The target is an HTH arsR-type domain-containing protein from Ligilactobacillus.

Target sequence: MMTVGSGLSSRQSKILNDFENELDVLTALADDKRQHLITLLCEHSREGLTVSEITRMMPITQPAVSHHLKILRKAGLVTYDKRGLESIYRLTLREPFERLEKNIHAMSVWIN

Starting minibinder sequence: SPEIEKQKKEIKKRIRKIFKDADEMIKKIKALEGNLNDGQKKYFKAAMQTIKNIKKGFAEPGLVKIALEWIEGMASFALAELKKLLALIS

Structure prediction before any mutation:
């Protein structure tokens, strides 16, 4: 029995926390500029791209590029490696999507 | 290469099925729109916009295999989110 103000079970809490992360992913994908940025990273998947390189390829400012990359990174869709003073951005692989799909299945079992 | 083009064709076929399934989920959720709370409405709107943007990207000519793989992943994710929402409000 739940106590006054008590939360959900450990499993239910994780599933609900993952729903918040899933909204972050949906929101990150629901923008034309971020979709264009994903396409650029797909085209340069081997070498990746710096913020400066992306900025030269898009009709937006470098701070705007950095902002979009932050949103994509928070959603787990891009990552970067350091090369000297620059960060080289690349897409993550499909694994984040596969993990989130498994969490949705677990929630369906819990709710139903 | 012929092998890559075969793989692309197979990926495109899977993507088209995902889009069909997503459209079906959206239709079902719209029929139950009165059951959505405000948070769920925001979630549904984000999922619909995501599908719309993915379809726009899929329509572009000359997509490399990696782009098609990403499109499939993004579409699968959005479909799974729509299925989750439908289950919650049914």
């Amino acid at each position: 029995m739940m106590t006054v103000g008590s939360g959900l079970s450990s499993r239910q809490s994780k599933i609900l926390n993952d729903f918040e992360n899933e909204l972050d992913v949906l929101t990150a994908l629901a923008d034309d500029k971020r979709q264009h940025l994903i396409t650029l990273l797909c085209e340069h998947s081997r070498e990746g791209l710096t913020v400066s390189e992306i900025t030269r390829m898009m009709p937006i400012t470098q701070p705007a590029v950095s902002h979009h990359l932050k949103i994509l990174r928070k959603a787990g869709l891009v990552t970067y490696d350091k090369r000297g003073l620059e960060s080289i951005y690349r897409l993550t692989l499909r694994e984040p999507f596969e993990r989130l799909e498994k969490n949705i299945h677990a929630m369906s079992v819990w709710i139903n | 290469s012929p092998e890559i083009e075969k793989q692309k064709k197979e990926i495109k076929k899977r993507i088209r099925k995902i889009f069909k399934d997503a459209d079906e989920m959206i239709k079902k959720i719209k029929a139950l729109e009165g059951n959505l709370n405000d948070g769920q409405k925001k979630y549904f709107k984000a999922a619909m916009q995501t599908i719309k943007n993915i379809k726009k990207g899929f329509a572009e000519p000359g997509l490399v295999k990696i782009a098609l793989e990403w499109i499939e992943g993004m579409a699968s994710f959005a479909l799974a989110e729509l299925k989750k929402l439908l289950a919650l409000i049914s």

Every structure and outcome here is a computed prediction, and none comes from an experiment.

In our computational screen, F77I is predicted to weaken binding greatly. Phe77, on helix 3 of the binder, lies against the target's Glu22, Val25 and Leu26, and with isoleucine there the binder has no reliable placement. A shorter, branched side chain probably cannot cover the surface that the flat ring does. The starting design remains the incumbent.

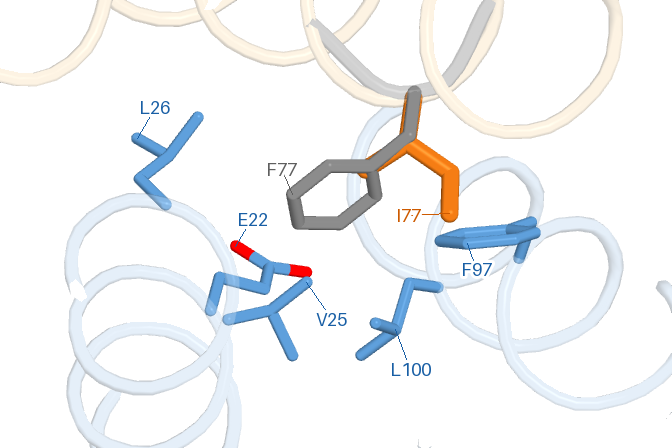
F77I overlaid on the incumbent's pose, with the old side chain gray, the new one orange, and target Glu22, Val25, Leu26, Phe97 and Leu100 blue. Throughout, dashed lines are the polar contacts of just the one model drawn; the text follows the consensus of the predictions, so the two can differ.

For the N53F candidate, we'd expect binding to be much weaker than the incumbent's. Asn53, on binder helix 2, hydrogen bonds to the backbone of target Leu29 and rests against target Gln35. A phenyl ring adds bulk and cannot make that hydrogen bond, which may be why no convincing complex emerges.

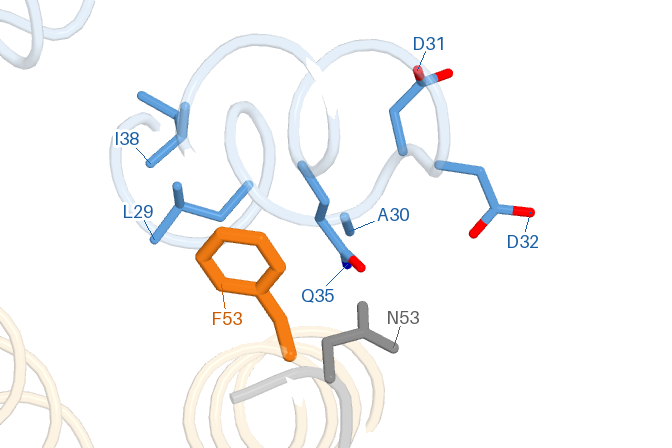
N53F among target residues Leu29, Ala30, Asp31, Asp32, Gln35 and Ile38.

Against the incumbent, Q49D likely wins on predicted binding by a wide margin. On binder helix 2, Gln49 sits against target Ala30, which the shorter aspartate only grazes. Elsewhere, binder Asn53 gains a hydrogen bond to the backbone of target Asp32 and binder Ala80 meets target Leu100, while contacts with target Gln35 and Ser45 drop away. The benefit may come from letting neighbors settle differently, since the aspartate's own contacts don't explain it. Q49D is carried forward.

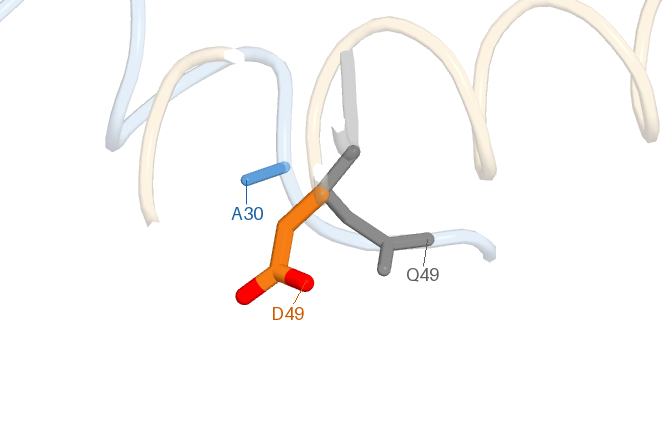
Q49D beside target Ala30.

With I54L, modelled binding deteriorates relative to the incumbent. Leucine at this helix 2 position leans on target Gln35, which isoleucine hardly reaches. However, binder Thr50 loses its packing against target Leu26, and binder Asn53 rearranges along target Ala30 to Asp32. With contacts both gained and lost, the cause is unclear.

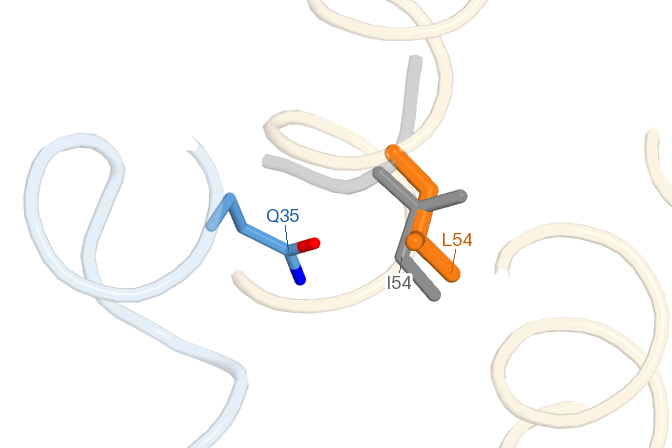
I54L next to target Gln35.

The I66V/K84H candidate's engagement with the target is predicted to fade sharply. Both positions are on binder helix 3. Val66 keeps isoleucine's contact with target Cys42, but His84 gives up lysine's salt bridge to target Glu22 and its contact with target Met107, and the binder shifts. Histidine is shorter and mostly uncharged, so the lost bridge is the natural suspect, though neither replacement is tested alone.

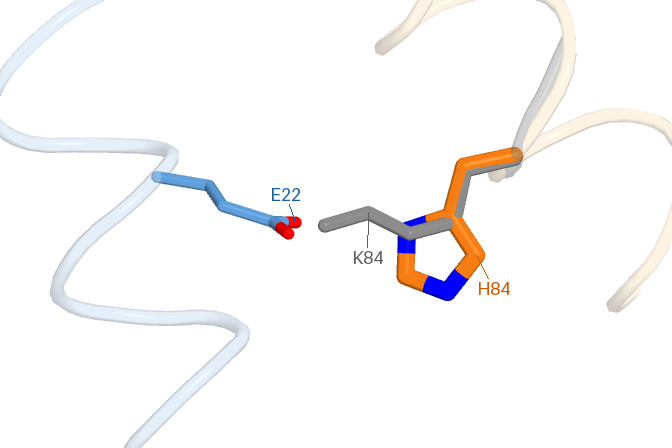
K84H and target Glu22, with the incumbent overlaid on the candidate's pose.

D49Y/T50W is predicted to weaken binding severely. In the incumbent, Asp49 only brushes target Ala30, but its helix 2 neighbor Thr50 nestles against target Leu26 and Leu29 and hydrogen bonds to the Leu26 backbone. The candidate has no dependable bound arrangement, plausibly because two large rings cannot fit where the helices approach so closely.

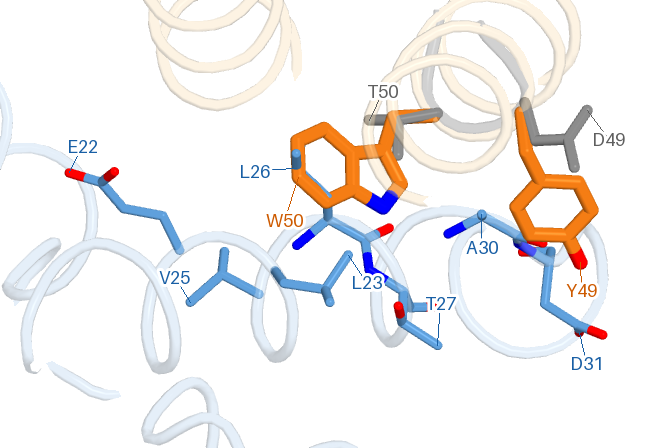
D49Y/T50W superimposed on the incumbent's pose, near target Leu23, Leu26, Thr27 and Ala30.

For G73V/F77I, we'd expect far weaker binding than the incumbent's. Gly73, on binder helix 3, lies just within reach of target Arg94 and Phe97, while binder Phe77 covers target Glu22, Val25, Leu26 and Phe97. The binder's position becomes uncertain, as with F77I alone, so extra bulk a turn away does not appear to make up for the ring.

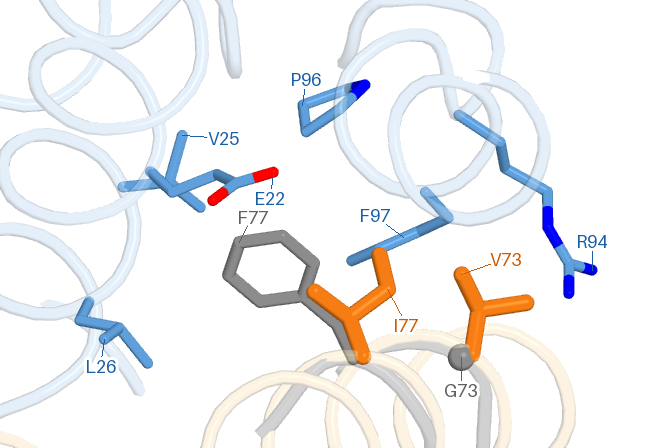
G73V/F77I on the incumbent's pose, with target Glu22, Val25, Leu26, Arg94, Pro96 and Phe97.

Against the incumbent, T50Y likely loses heavily on computed binding. This isolates binder position 50, and changing it is enough to leave the complex without a trustworthy pose. Tyrosine has a hydroxyl too, but presumably holds it too far out to reproduce threonine's hydrogen bond to the target's Leu26 backbone.

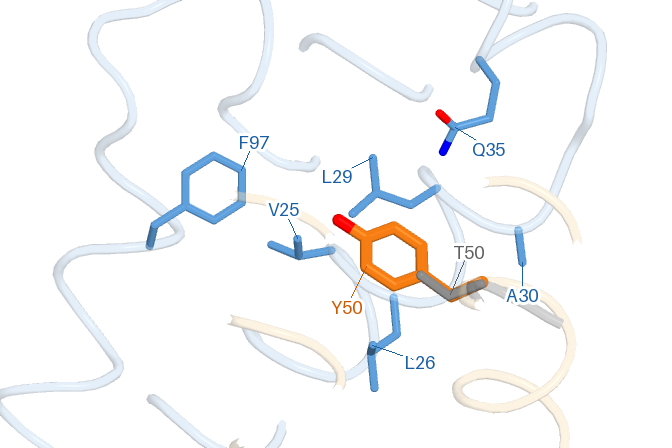
T50Y overlaid on the incumbent's pose, among target Val25, Leu26, Leu29, Ala30, Gln35 and Phe97.

With Y43K/D49M/G73M, predicted binding deteriorates markedly. Tyr43, on binder helix 2, spans target Phe19 and Leu26, whereas lysine retains only Leu26. Binder Met49 and Met73 reach target Ala30 and Phe97 respectively, yet the binder moves and its Asn53 trades a hydrogen bond to target Asp32 for one to Ala30. Putting a charge on a hydrophobic patch may be costly, but the methionines could share the blame.

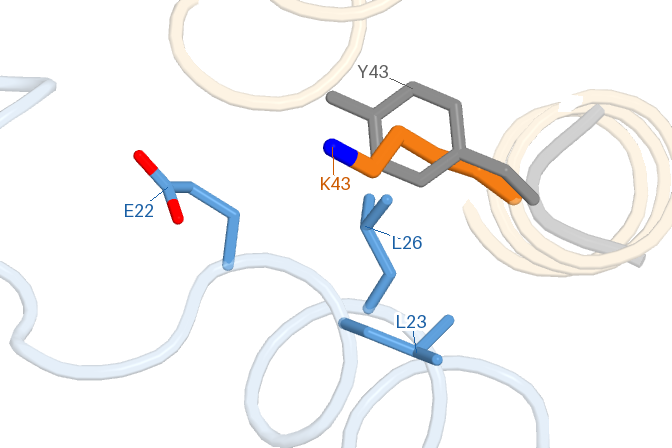
Y43K by target Glu22, Leu23 and Leu26, with the incumbent superimposed on the candidate's pose.

The T50V/M74R candidate's engagement is expected to fade drastically, and no credible pose is found. Valine is about threonine's size but lacks the hydroxyl for bonding to the target's Leu26 backbone. Met74, on binder helix 3, lies among target Leu29, Gln35, Ile38 and Phe97, a mostly nonpolar setting that should suit arginine poorly. Either replacement could be responsible.

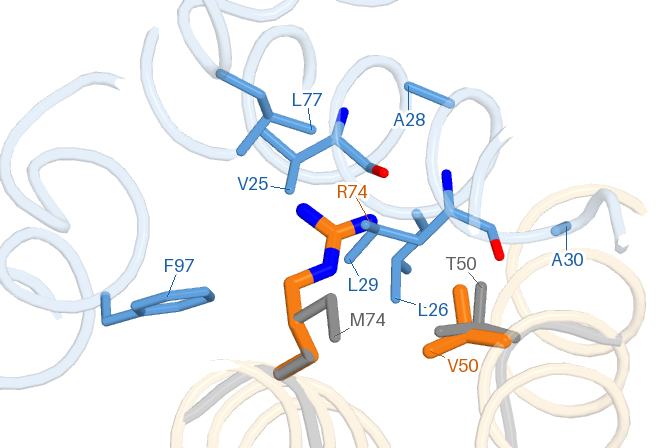
T50V/M74R placed on the incumbent's pose, with target Val25, Leu26, Leu29, Leu77 and Phe97.

In our screen, N53Y/L63Y/A78I is predicted to weaken binding substantially. Tyr63, in a binder loop, and Ile78, on helix 3, make fuller contact with target Thr39 and Leu26 respectively. Binder Tyr53 lies against target Ala30 and Asp32 but loses asparagine's hydrogen bond to the Asp32 backbone, and binder Met74 leaves target Ile38. Together with N53F, this suggests that a ring is a poor substitute for that polar contact.

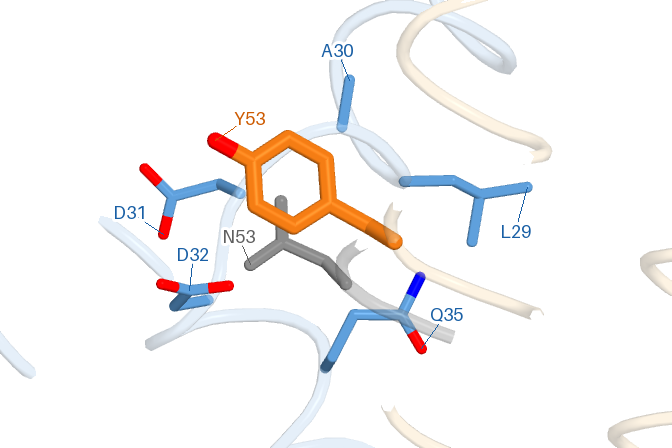
N53Y alongside target Leu29, Ala30, Asp31, Asp32 and Gln35.

For E69R/A80M, we'd expect binding to be weaker than the incumbent's. On binder helix 3, Glu69 skims target Arg94 and Ala80 touches target Leu100. Neither new side chain finds a lasting partner, and binder Met74 loses target Phe97. Arginine may be repelled by Arg94, or methionine may be too long for alanine's spot.

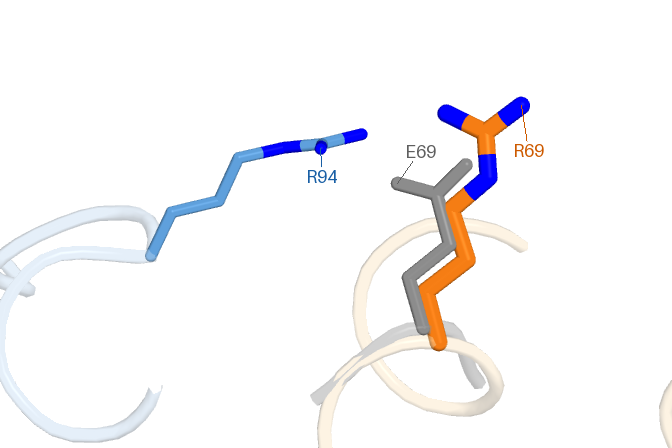
E69R with target Arg94.

Against the incumbent, A67M/F77Y is expected to lose badly on binding. Binder Ala67, on helix 3, sits against target Cys42, and binder Phe77 occupies a largely hydrophobic patch. The candidate cannot be placed with confidence. Crowding by methionine and the cost of burying tyrosine's hydroxyl are both plausible, and this pair cannot separate them.

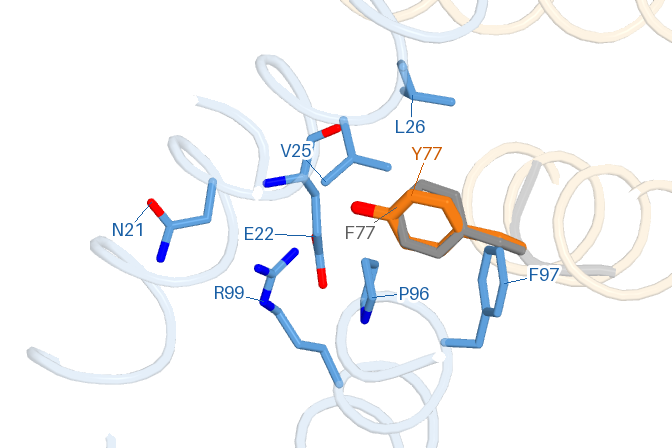
F77Y overlaid on the incumbent's pose, near target Glu22, Val25, Leu26, Pro96 and Phe97.

With E69W/M74W/F77I, computed binding deteriorates steeply, leaving no well-defined complex. Along binder helix 3, this removes the glutamate near target Arg94, puts a rigid ring where flexible methionine fits between target Leu29 and Ile38, and again takes the phenyl ring off target Val25 and Leu26. Since F77I is already damaging alone, we learn little about either tryptophan.

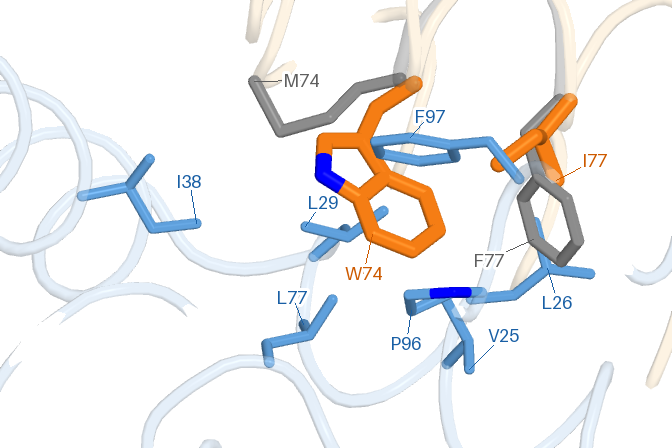
M74W/F77I on the incumbent's pose, among target Val25, Leu26, Leu29, Ile38 and Phe97.

The G39F/I54L/E81A candidate's engagement with the target is predicted to intensify. Gly39, on binder helix 2, has no stable contact, while phenylalanine reaches target Met2, Phe19, Glu20 and Leu23. On helix 3, Ala81 keeps the contact with target Leu26 and removes a negative charge beside target Glu22. Binder Leu54 again meets target Gln35. Added hydrophobic coverage and relief of repulsion are reasonable explanations, especially as I54L alone was unfavorable, but neither is isolated. All three replacements enter the new incumbent.

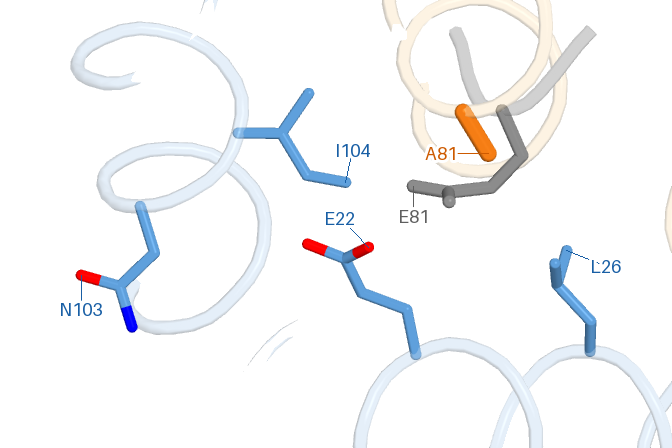
E81A with target Glu22, Leu26, Asn103 and Ile104.

L54F/F77L/A87V is predicted to weaken binding greatly. Binder Phe54 adds contact with target Leu29 and a backbone hydrogen bond to target Gln35, and Val87, late in helix 3, reaches target Ile111. Binder Leu77, however, holds only target Phe97 and Leu100, letting go of Glu22, Val25 and Leu26. That suggests the Phe77 ring matters because it bridges two target helices, although the other replacements may contribute.

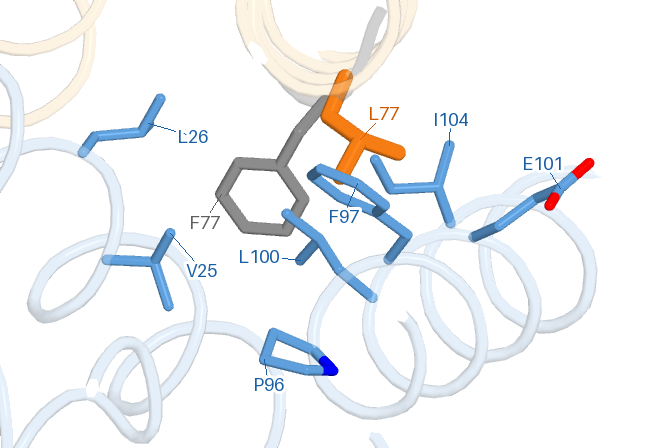
F77L amid target Val25, Leu26, Pro96, Phe97 and Leu100.

For E69L/A81L, we'd expect weaker binding than the incumbent's. Binder Leu69 loses glutamate's glancing contact with target Arg94, while binder Leu81 touches target Glu22 as well as Leu26. Elsewhere, binder Tyr43 loses target Leu23 and binder Met74 loses target Ile38. The larger residue at 81 may disturb nearby packing, or Glu69 may offer a useful attraction to Arg94.

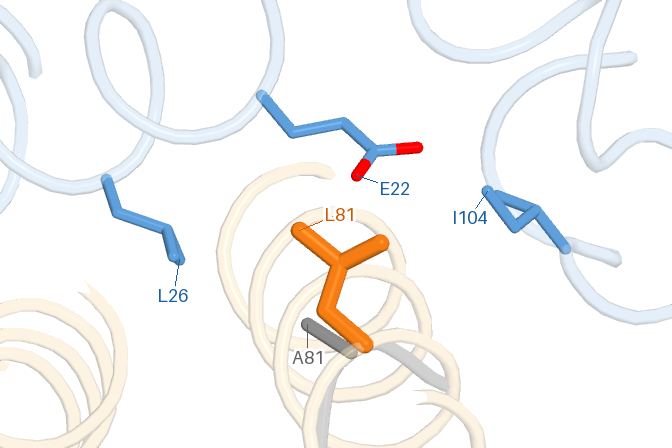
A81L beside target Glu22, Leu26 and Ile104.

Against the incumbent, V64S/W70A likely wins on predicted binding. In the binder's loop, Ser64 turns valine's simple contact with target Glu43 into a hydrogen bond, a good match for a carboxylate. On helix 3, Trp70 touches target Cys42, Leu91 and Phe97, whereas Ala70 sits against Thr39 and Cys42. The backbones of binder Thr50 and Leu54 also gain hydrogen bonds to target Gln35. Removing the large ring may let the binder seat better, though the credit cannot be divided. Both replacements are kept.

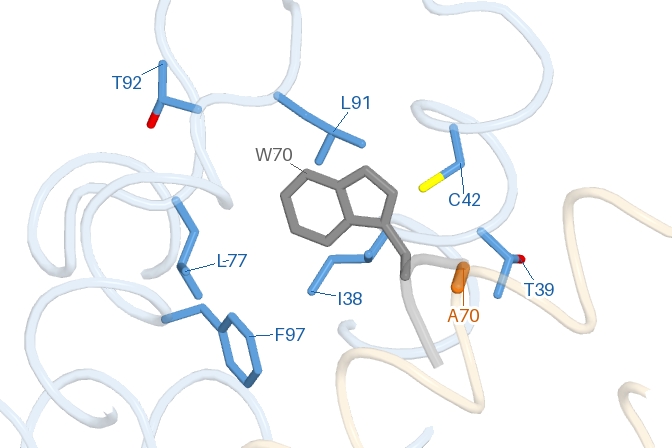
W70A among target Ile38, Thr39, Cys42, Leu91 and Phe97.

That candidate is the best of the series. It carries G39F/Q49D/I54L/V64S/W70A/E81A, has a confidently modelled interface, and is predicted to bind far better than the starting design.

Final sequence: SPEIEKQKKEIKKRIRKIFKDADEMIKKIKALEGNLNDFQKKYFKAAMDTIKNLKKGFAEPGLSKIALEAIEGMASFALAALKKLLALIS

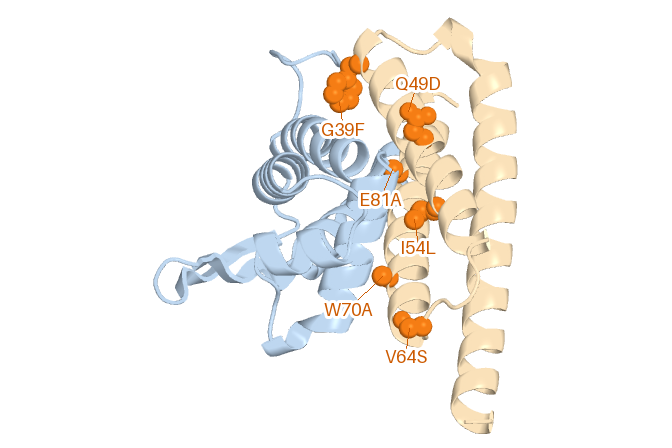
The whole final complex, with the target pale blue, the binder pale orange and side chains that differ from the start as orange spheres.

For this target, the predictions favor a binder that covers the hydrophobic stripe of Phe19, Leu23, Val25, Leu26 and Leu29 and reaches across to Phe97 and Leu100. On the binder, that means aromatic rings at 39 and 43, a flexible nonpolar methionine at 74, and phenylalanine at 77, where every candidate carrying something else fares much worse. They also favor compact polar side chains where the target offers hydrogen bonds: binder Thr50 and Asn53 along the target backbone at Leu26 and Ala30, and binder Ser64 at target Glu43. Aspartate is preferred to glutamine at binder position 49, the one gain traceable to a single replacement.

The target's acidic Glu22 and Asp32 pair with binder Lys84 and Lys56 respectively, and the best design has small alanines at 70, 80 and 81. The predictions argue most directly against aromatic bulk at binder positions 50 and 53 and against losing the ring at 77. More tentatively, because the evidence comes from combined replacements, they disfavor positive charge at binder positions 43 and 74, an acid facing target Glu22, and giving up the salt bridge to that residue.